How does an antibody grip a largely helical surface where acids and bases lie side by side with methionines, leucines and aromatic rings? Covering greasy groups releases water, but covering polar ones costs energy unless they find new partners. That is the problem posed by our target, a putative quinol monooxygenase from Maridesulfovibrio sp.

Here is the target sequence: MTARIKAKSGCVDELRARLEKSVGGCAGQEGLLIYYLHQDKDDPALFMVYGHFSSEASYRMHMDSELLRKTYDDIVGLVESLPEVKFWTMLEKTGV

And here is our starting antibody Fv: VH: EVQLVESGGGLVQPGGSLRLSCAASGFTSRHRTMNWVRQAPGKGLEWVSYINSLWNIIYYADSVKGRFTISRDNAKNSLYLQMNSLRAEDTAVYYCARNDIHYVNGGEYFTIEYWGQGTLVTVSS VL: DIVMTQSPLSLPVTPGEPASISCRSSQSLKTEKGIDLLDWYLQKPGQSPQLLIYLATNRFSGVPDRFSGSGSGTDFTLKISRVEAEDVGVYYCMQFYDLYTFGQGTRLEIK

The two are predicted to dock like this:
Amino acid sequence: MTARIKAKSGCVDELRARLEKSVGGCAGQEGLLIYYLHQDKDDPALFMVYGHFSSEASYRMHMDSELLRKTYDDIVGLVESLPEVKFWTMLEKTGV
Amino acid sequence: EVQLVESGGGLVQPGGSLRLSCAASGFTSRHRTMNWVRQAPGKGLEWVSYINSLWNIIYYADSVKGRFTISRDNAKNSLYLQMNSLRAEDTAVYYCARNDIHYVNGGEYFTIEYWGQGTLVTVSS
Amino acid sequence: DIVMTQSPLSLPVTPGEPASISCRSSQSLKTEKGIDLLDWYLQKPGQSPQLLIYLATNRFSGVPDRFSGSGSGTDFTLKISRVEAEDVGVYYCMQFYDLYTFGQGTRLEIK
């Protein structure tokens, strides 16, 4: 799963802080294997979350969670639109 | 007092359209996942559609994909099902249903917990 | 595509006697933490479905303790220790591991 998130003008620092808190708060959530926050190197207003879930059920539960509901409230006024989410089939991996 | 009230059912010809509504009230938590579940006369339950309106995550049963559209108006606490290209096999009582949270072994789990009274859709010539 | 199979489909019982309903899934419903994503519902005559048991074994609030759920993975059982007249209706299991699928239903009737 990848989620693309674009900050509104003037909201970059606050959005970053809210996203960092949200990602940190997801530690230990069932079925969340990878959950990494990134900022674009050229556009500081652009963020990306790389997520790897053990199942579709774990993704649905993550998005219904009280933490993600709080995340929505914290960021909905800071972003140009809701995150653009795409799902991928992993064909191959190397490394850890 | 929590309530889910469906409306908009009726008689429609094959190939026709109908829009169902569900009014939600009395819930203290907002933006829980909502579902449409149907039951053909004398038959079992069949899940139709799912919406997480907070993040706009939507799923459909294969039997209705491309014909039905689920939507939600959070300001009105309302859920909708737009049904197009209706077929005789779509004849059913349509239930609005809402998920809620349960805590088990420190985990959060979400199940369909609240059900409306249903609205009947009859597709017949 | 998870298939849910209930047995029996019709269950006539004498009041005061026990009842047992089986539900089998075509694949495991168990999460990494060992939680089974299976619920049981009762639809009484003329009523909407109501939740009885969540996550295979947990009684929902207000459900009498004569109802119990057991099983794991692919095989699940709903038991009623002493059937009462108010227990009449159709019982459904539902998996929510991959979207939602209900079993065919088990009609419990008083003899």

I call the binder's heavy and light chains HC and LC, and number each sequentially. Every structure and outcome I describe is a model's prediction, with no experiment behind it. Each variant is compared with the baseline, the best design up to that point.

At the outset, HC W55 in CDR-H2 lies among target M63, L68, Y72 and their neighbours. HC T33 and N52 hydrogen-bond to target D64, while CDR-H3 and the LC gather around target M61 and E30.

We first evaluate LC L99S, in CDR-L3, and the result is a tighter predicted binder. The leucine only grazes target E56 and R60, whereas the serine makes a backbone-mediated hydrogen bond with E56. A small polar residue may settle more easily beside these charges, although contacts also shift elsewhere. We carry the mutation forward.

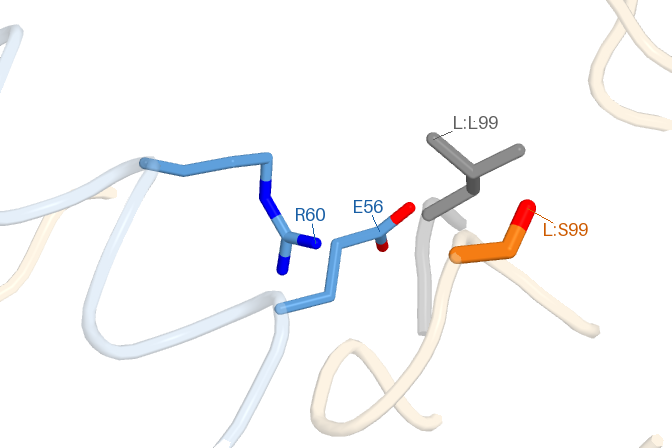
LC L99S is shown beside target E56 and R60, with the old side chain gray, the new one orange and target residues blue. These views use one predicted model apiece and draw its polar contacts as dashes; the text goes by what most predictions agree on, which may be fewer bonds.

With LC Y97G, the binder likely ranks alongside the baseline. This CDR-L3 tyrosine rests against target S55, and its backbone hydrogen-bonds to that of A57. Glycine keeps only glancing contacts, so the tyrosine's interactions seem to add little on balance. The baseline stays.

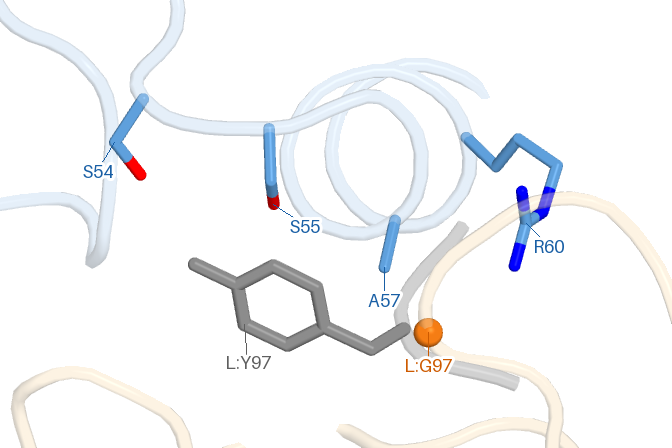
LC Y97G is shown with target S54, S55, A57 and R60.

Now consider LC L37Q, in CDR-L1: it greatly weakens predicted affinity. Leucine lies against target M61, but glutamine hardly reaches it, and the backbone bond between LC Y97 and target A57 disappears too. An amide is probably a poor substitute for hydrocarbon beside a methionine. We keep leucine.

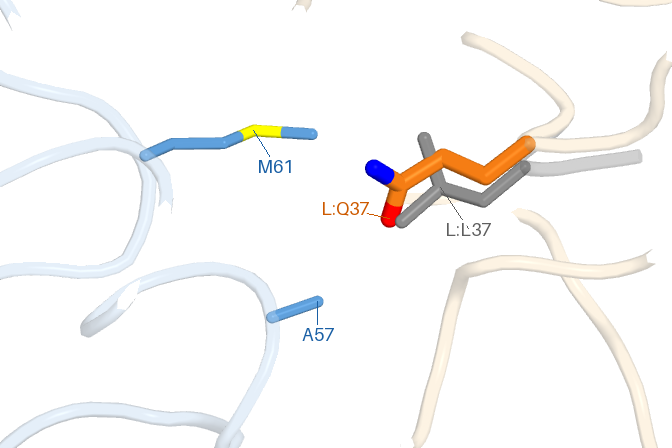
LC L37Q is shown with target A57 and M61.

For LC F96W, in CDR-L3, the computed effect on binding is favorable. Tryptophan preserves the phenylalanine's contact with target M61 and its backbone-mediated bond to R60, and it also reaches A57. The larger ring plausibly covers this nonpolar patch more fully. It joins LC S99 in the baseline.

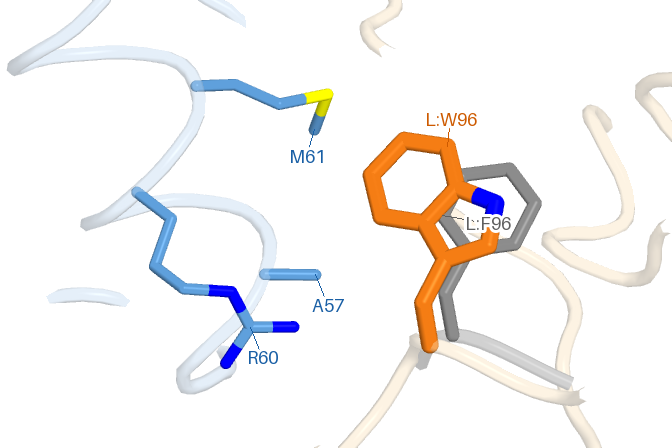
LC F96W is shown with target A57, R60 and M61.

HC Y109W, in CDR-H3, weakens binding in the model. Both rings lie against target E30 and M61, but only tyrosine hydrogen-bonds to E30. That suggests the hydroxyl matters, though a bond from HC H31 to target R69 is also lost. Tyrosine stays.

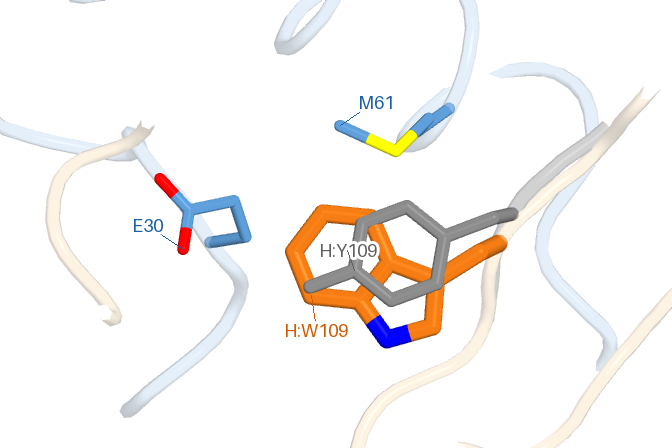
HC Y109W is shown with target E30 and M61.

Next door, the HC F110L variant forms a complex expected to be less tight than the baseline's. Phenylalanine spans target M61 and D64, while leucine touches only D64. Being hydrophobic is apparently not enough without the reach to cover the methionine, so we retain the ring.

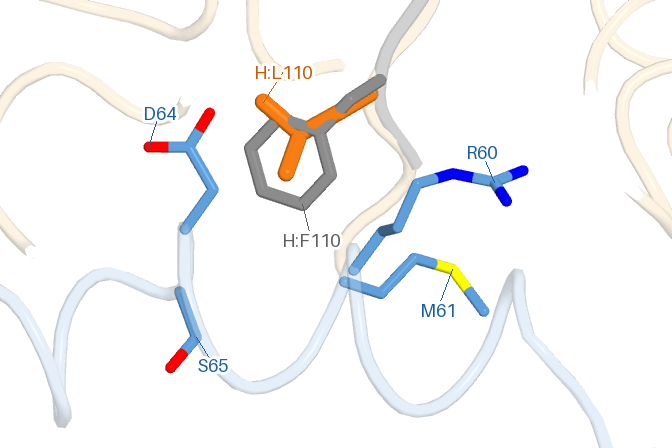
HC F110L is shown with target R60, M61, D64 and S65.

We next evaluate HC Y50L + LC E32G + LC Y97W, and obtain a looser predicted binder. In CDR-H2, the leucine still meets target R60 but cannot make the hydrogen bond that tyrosine now offers D64. The CDR-L1 glycine gains a backbone-mediated bond to target E30, and the tryptophan reproduces LC Y97's contacts. The missing hydroxyl is a reasonable suspect, but the mutations cannot be separated. None is kept.

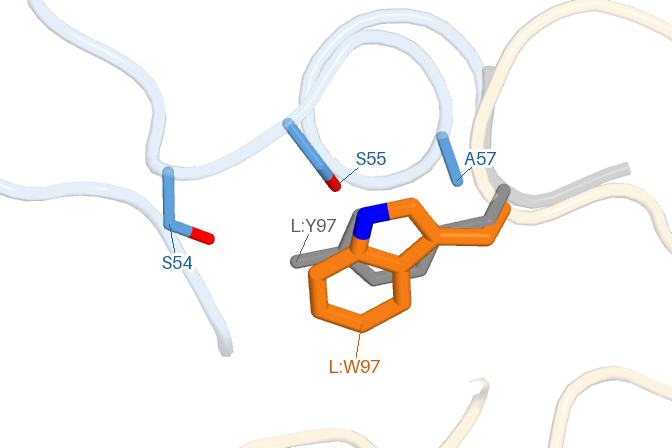
LC Y97W is shown with target S54, S55 and A57.

With HC R30G + HC L54F + LC Y97N, the binder likely ranks about level with the baseline. Glycine in CDR-H1 gives up a salt bridge to target D73, but also removes a positive charge near R69. The CDR-H2 phenylalanine meets target R69 and Y72 just as leucine does, and asparagine keeps the backbone bond to A57 while losing S55. Gains and losses may cancel, and the baseline is unchanged.

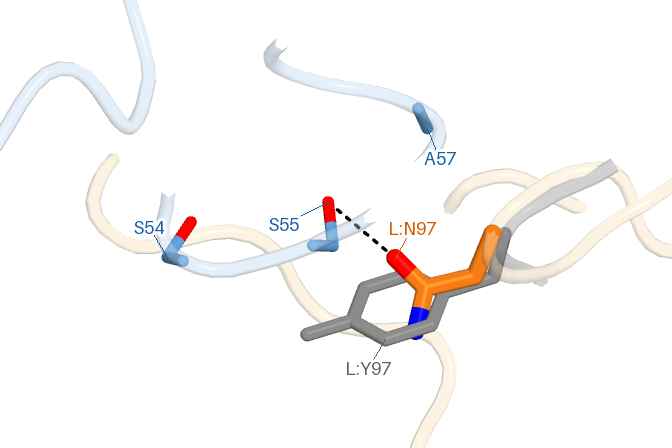
LC Y97N is shown with target S54, S55 and A57.

Consider HC E108R + HC Y109W + HC F110D: together they sharply reduce predicted affinity. Arginine trades glutamate's contacts with target S65 and E66 for M61, and tryptophan has no stable contact at all. Aspartate abandons M61 and puts a negative charge beside target D64, where repulsion is likely. HC N52 also loses its bond to the target M63 backbone. The damage seems spread across CDR-H3 and beyond, and we discard the set.

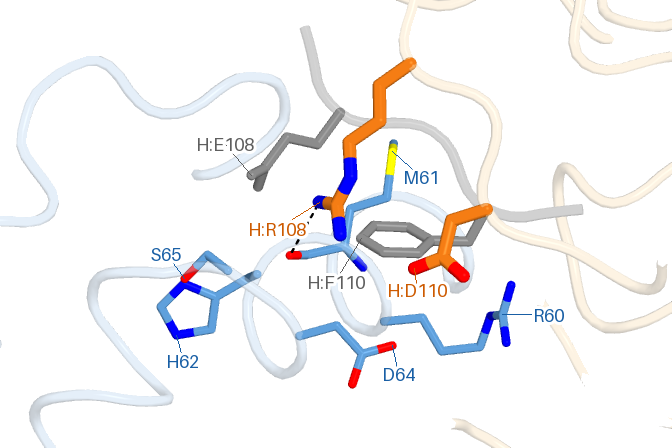
HC E108R and HC F110D are shown with target R60, M61, H62, D64 and S65, with the old binder superimposed on the new pose.

For HC Y50F + LC L37M + LC Y97A, the computed effect is unfavorable. Phenylalanine stays against target R60 but has no hydroxyl for D64. Methionine touches target A57, which LC L37 only skims in this baseline, and alanine loses tyrosine's hold on S55 and A57. Glycine at LC 97 was tolerated, so suspicion falls again on the D64 bond, without proof. We leave these mutations behind.

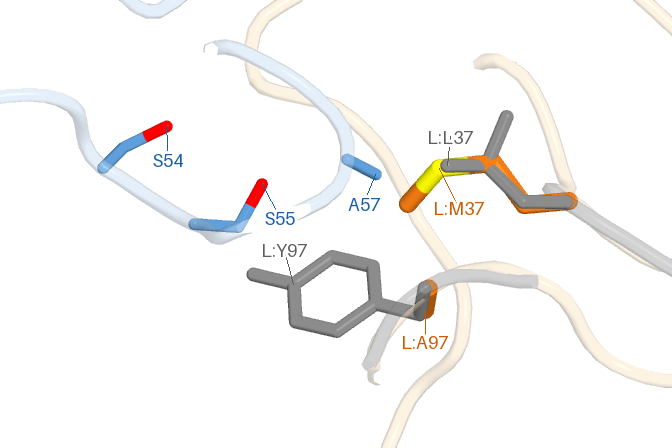
LC Y97A and LC L37M are shown with target S54, S55 and A57.

LC K33Y, in CDR-L1, is predicted to weaken binding. Tyrosine keeps lysine's contacts with target E30 and adds a hydrogen bond to the G28 backbone, so the contacts do not explain the result. Losing a positive charge near the glutamate is one possibility. Lysine stays.

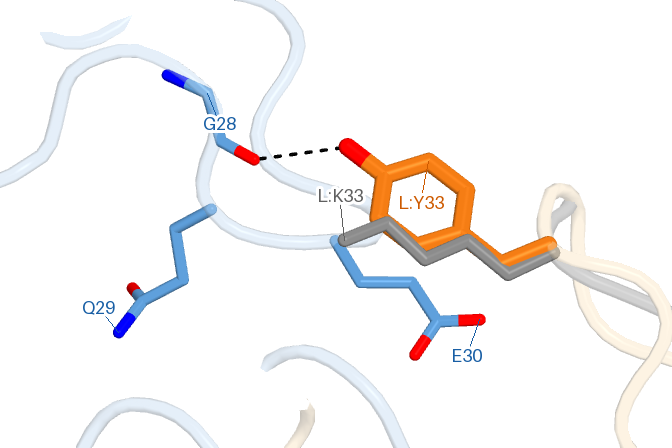
LC K33Y is shown with target G28, Q29 and E30.

The complex with the HC I101V variant is modelled as about as tight as the baseline's. This CDR-H3 isoleucine just brushes target E66, and valine makes no lasting contact. There seems to be little to lose here, and we stay with isoleucine.

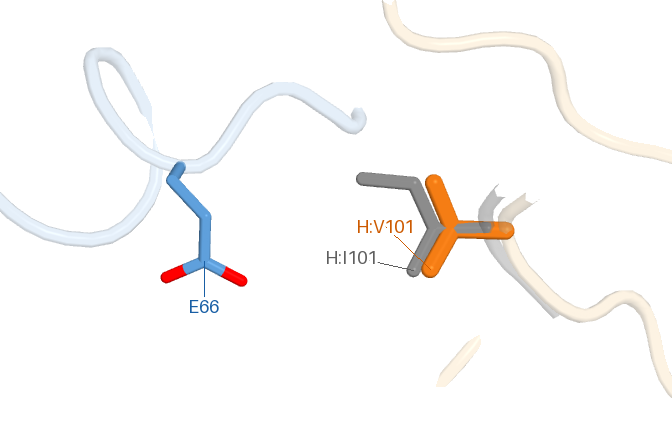
HC I101V is shown with target E66.

Now we evaluate HC H31D + HC T33A + HC G107Q, and the resulting binder is predicted to be tighter. In CDR-H1, aspartate and alanine give up hydrogen bonds to target R69 and D64, respectively. In CDR-H3, glutamine bonds to the backbone of target G28 and E30, where glycine had no steady partner. HC W55 also gains target L82, and HC I57 regains M63. The amide's new grip on the loop is an attractive explanation, but no variant isolates it. The whole set enters the baseline.

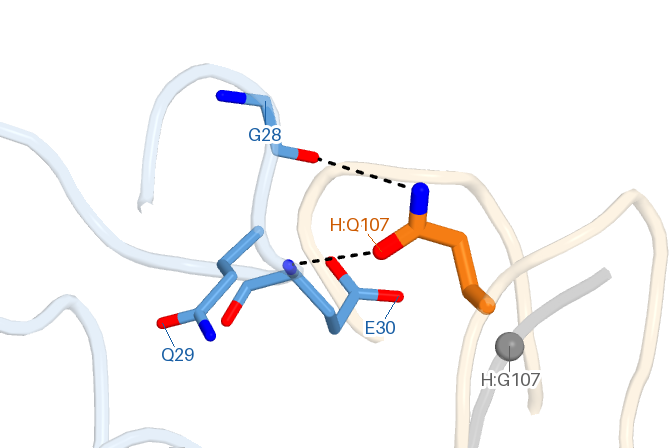
HC G107Q is shown with target G28, Q29 and E30.

With HC Y103R, the binder likely ranks alongside this new baseline. We might expect arginine to pair with target E66, but like the tyrosine it remains at the fringe. Opposite charge apparently offers little without close approach, and we do not adopt it.

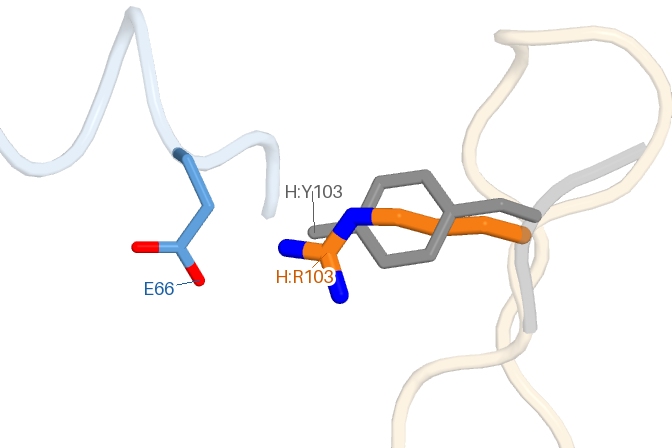
HC Y103R is shown with target E66.

Take HC N52I + HC I101W + HC E108H: predicted affinity falls steeply. Isoleucine touches target M63 but cannot replace asparagine's hydrogen bonds to the M63 backbone and D64. Tryptophan moves against D64, which also loses its bond from HC Y50, and histidine lets go of target S65 and E66. Covering a carboxylate while removing its partners is probably costly, although the blame may be shared. The baseline stands.

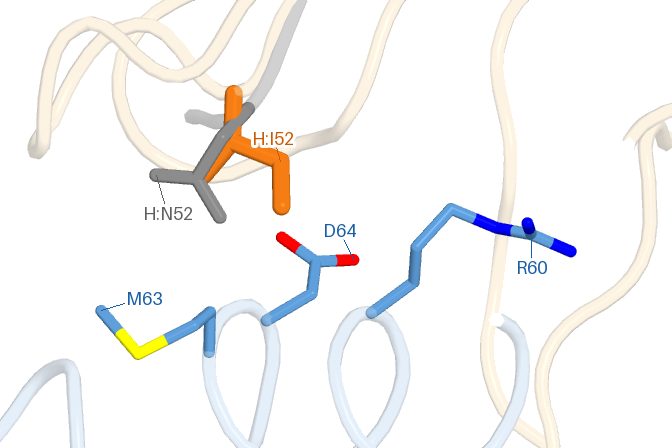
HC N52I is shown with target R60, M63 and D64.

For HC D31E + HC L54A + HC E108D, the modelled effect on binding is unfavorable. The longer acid at HC 31 gains a salt bridge with target R69, and alanine still touches R69 and Y72, though with less side chain to offer. The shorter acid at HC 108 loses target S65 and E66, including the bond to the E66 backbone. These losses may outweigh the salt bridge, and we keep none of the mutations.

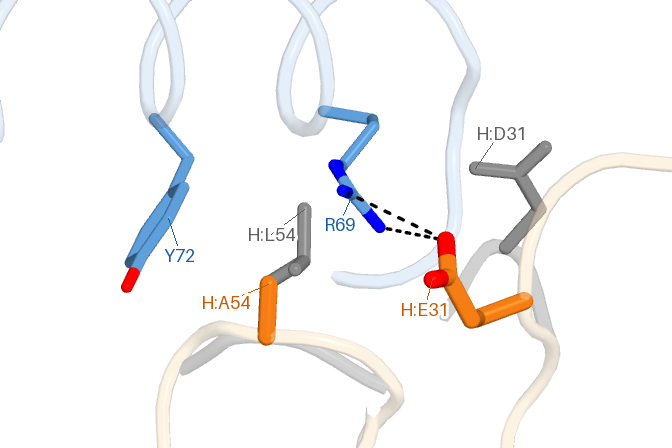
HC L54A and HC D31E are shown with target R69 and Y72.

Our best design, then, is LC L99S + LC F96W + HC H31D + HC T33A + HC G107Q. It is predicted to bind far better than the start, with a confidently modelled interface.

Here is its sequence: VH: EVQLVESGGGLVQPGGSLRLSCAASGFTSRDRAMNWVRQAPGKGLEWVSYINSLWNIIYYADSVKGRFTISRDNAKNSLYLQMNSLRAEDTAVYYCARNDIHYVNGQEYFTIEYWGQGTLVTVSS VL: DIVMTQSPLSLPVTPGEPASISCRSSQSLKTEKGIDLLDWYLQKPGQSPQLLIYLATNRFSGVPDRFSGSGSGTDFTLKISRVEAEDVGVYYCMQWYDSYTFGQGTRLEIK

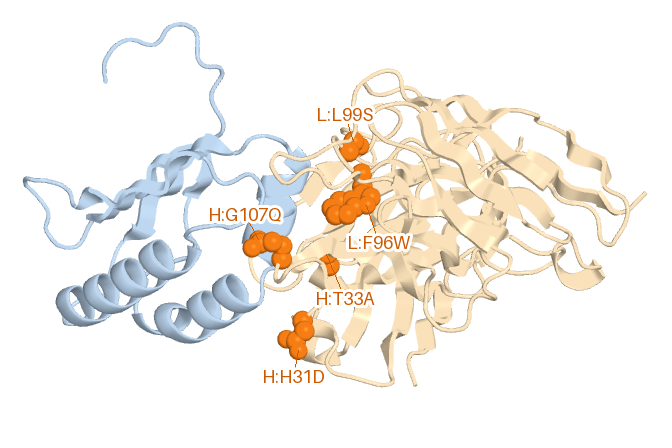
The whole final complex is shown with the target pale blue, the binder pale orange and side chains that differ from the start as orange spheres.

So what does this target want? Around target M61 and A57, the predictions favor generous nonpolar cover: tryptophan at LC 96, phenylalanine at HC 110, and leucine over glutamine at LC 37. HC W55 occupies the hydrophobic patch around target M63, L68 and Y72 throughout, though no variant tests it.

Among the polar groups, the predictions favor well-placed hydrogen bonds. Tyrosine at HC 109 serves target E30, with lysine preferred to tyrosine at LC 33, and a small serine at LC 99 suits target E56. Combined mutations give less certain support for HC Y50 and N52 at target D64, HC Q107 at the G28–E30 loop, and HC E108 at the E66 backbone, despite the like charge there. LC 97, HC 101 and HC 103 tolerate the single mutations tried, without gain.

The predictions argue against stripping target D64 of its HC Y50 and N52 partners, placing an acid beside it, or thinning the cover over M61. They also caution us that an extra hydrogen bond or salt bridge need not make a tighter binder.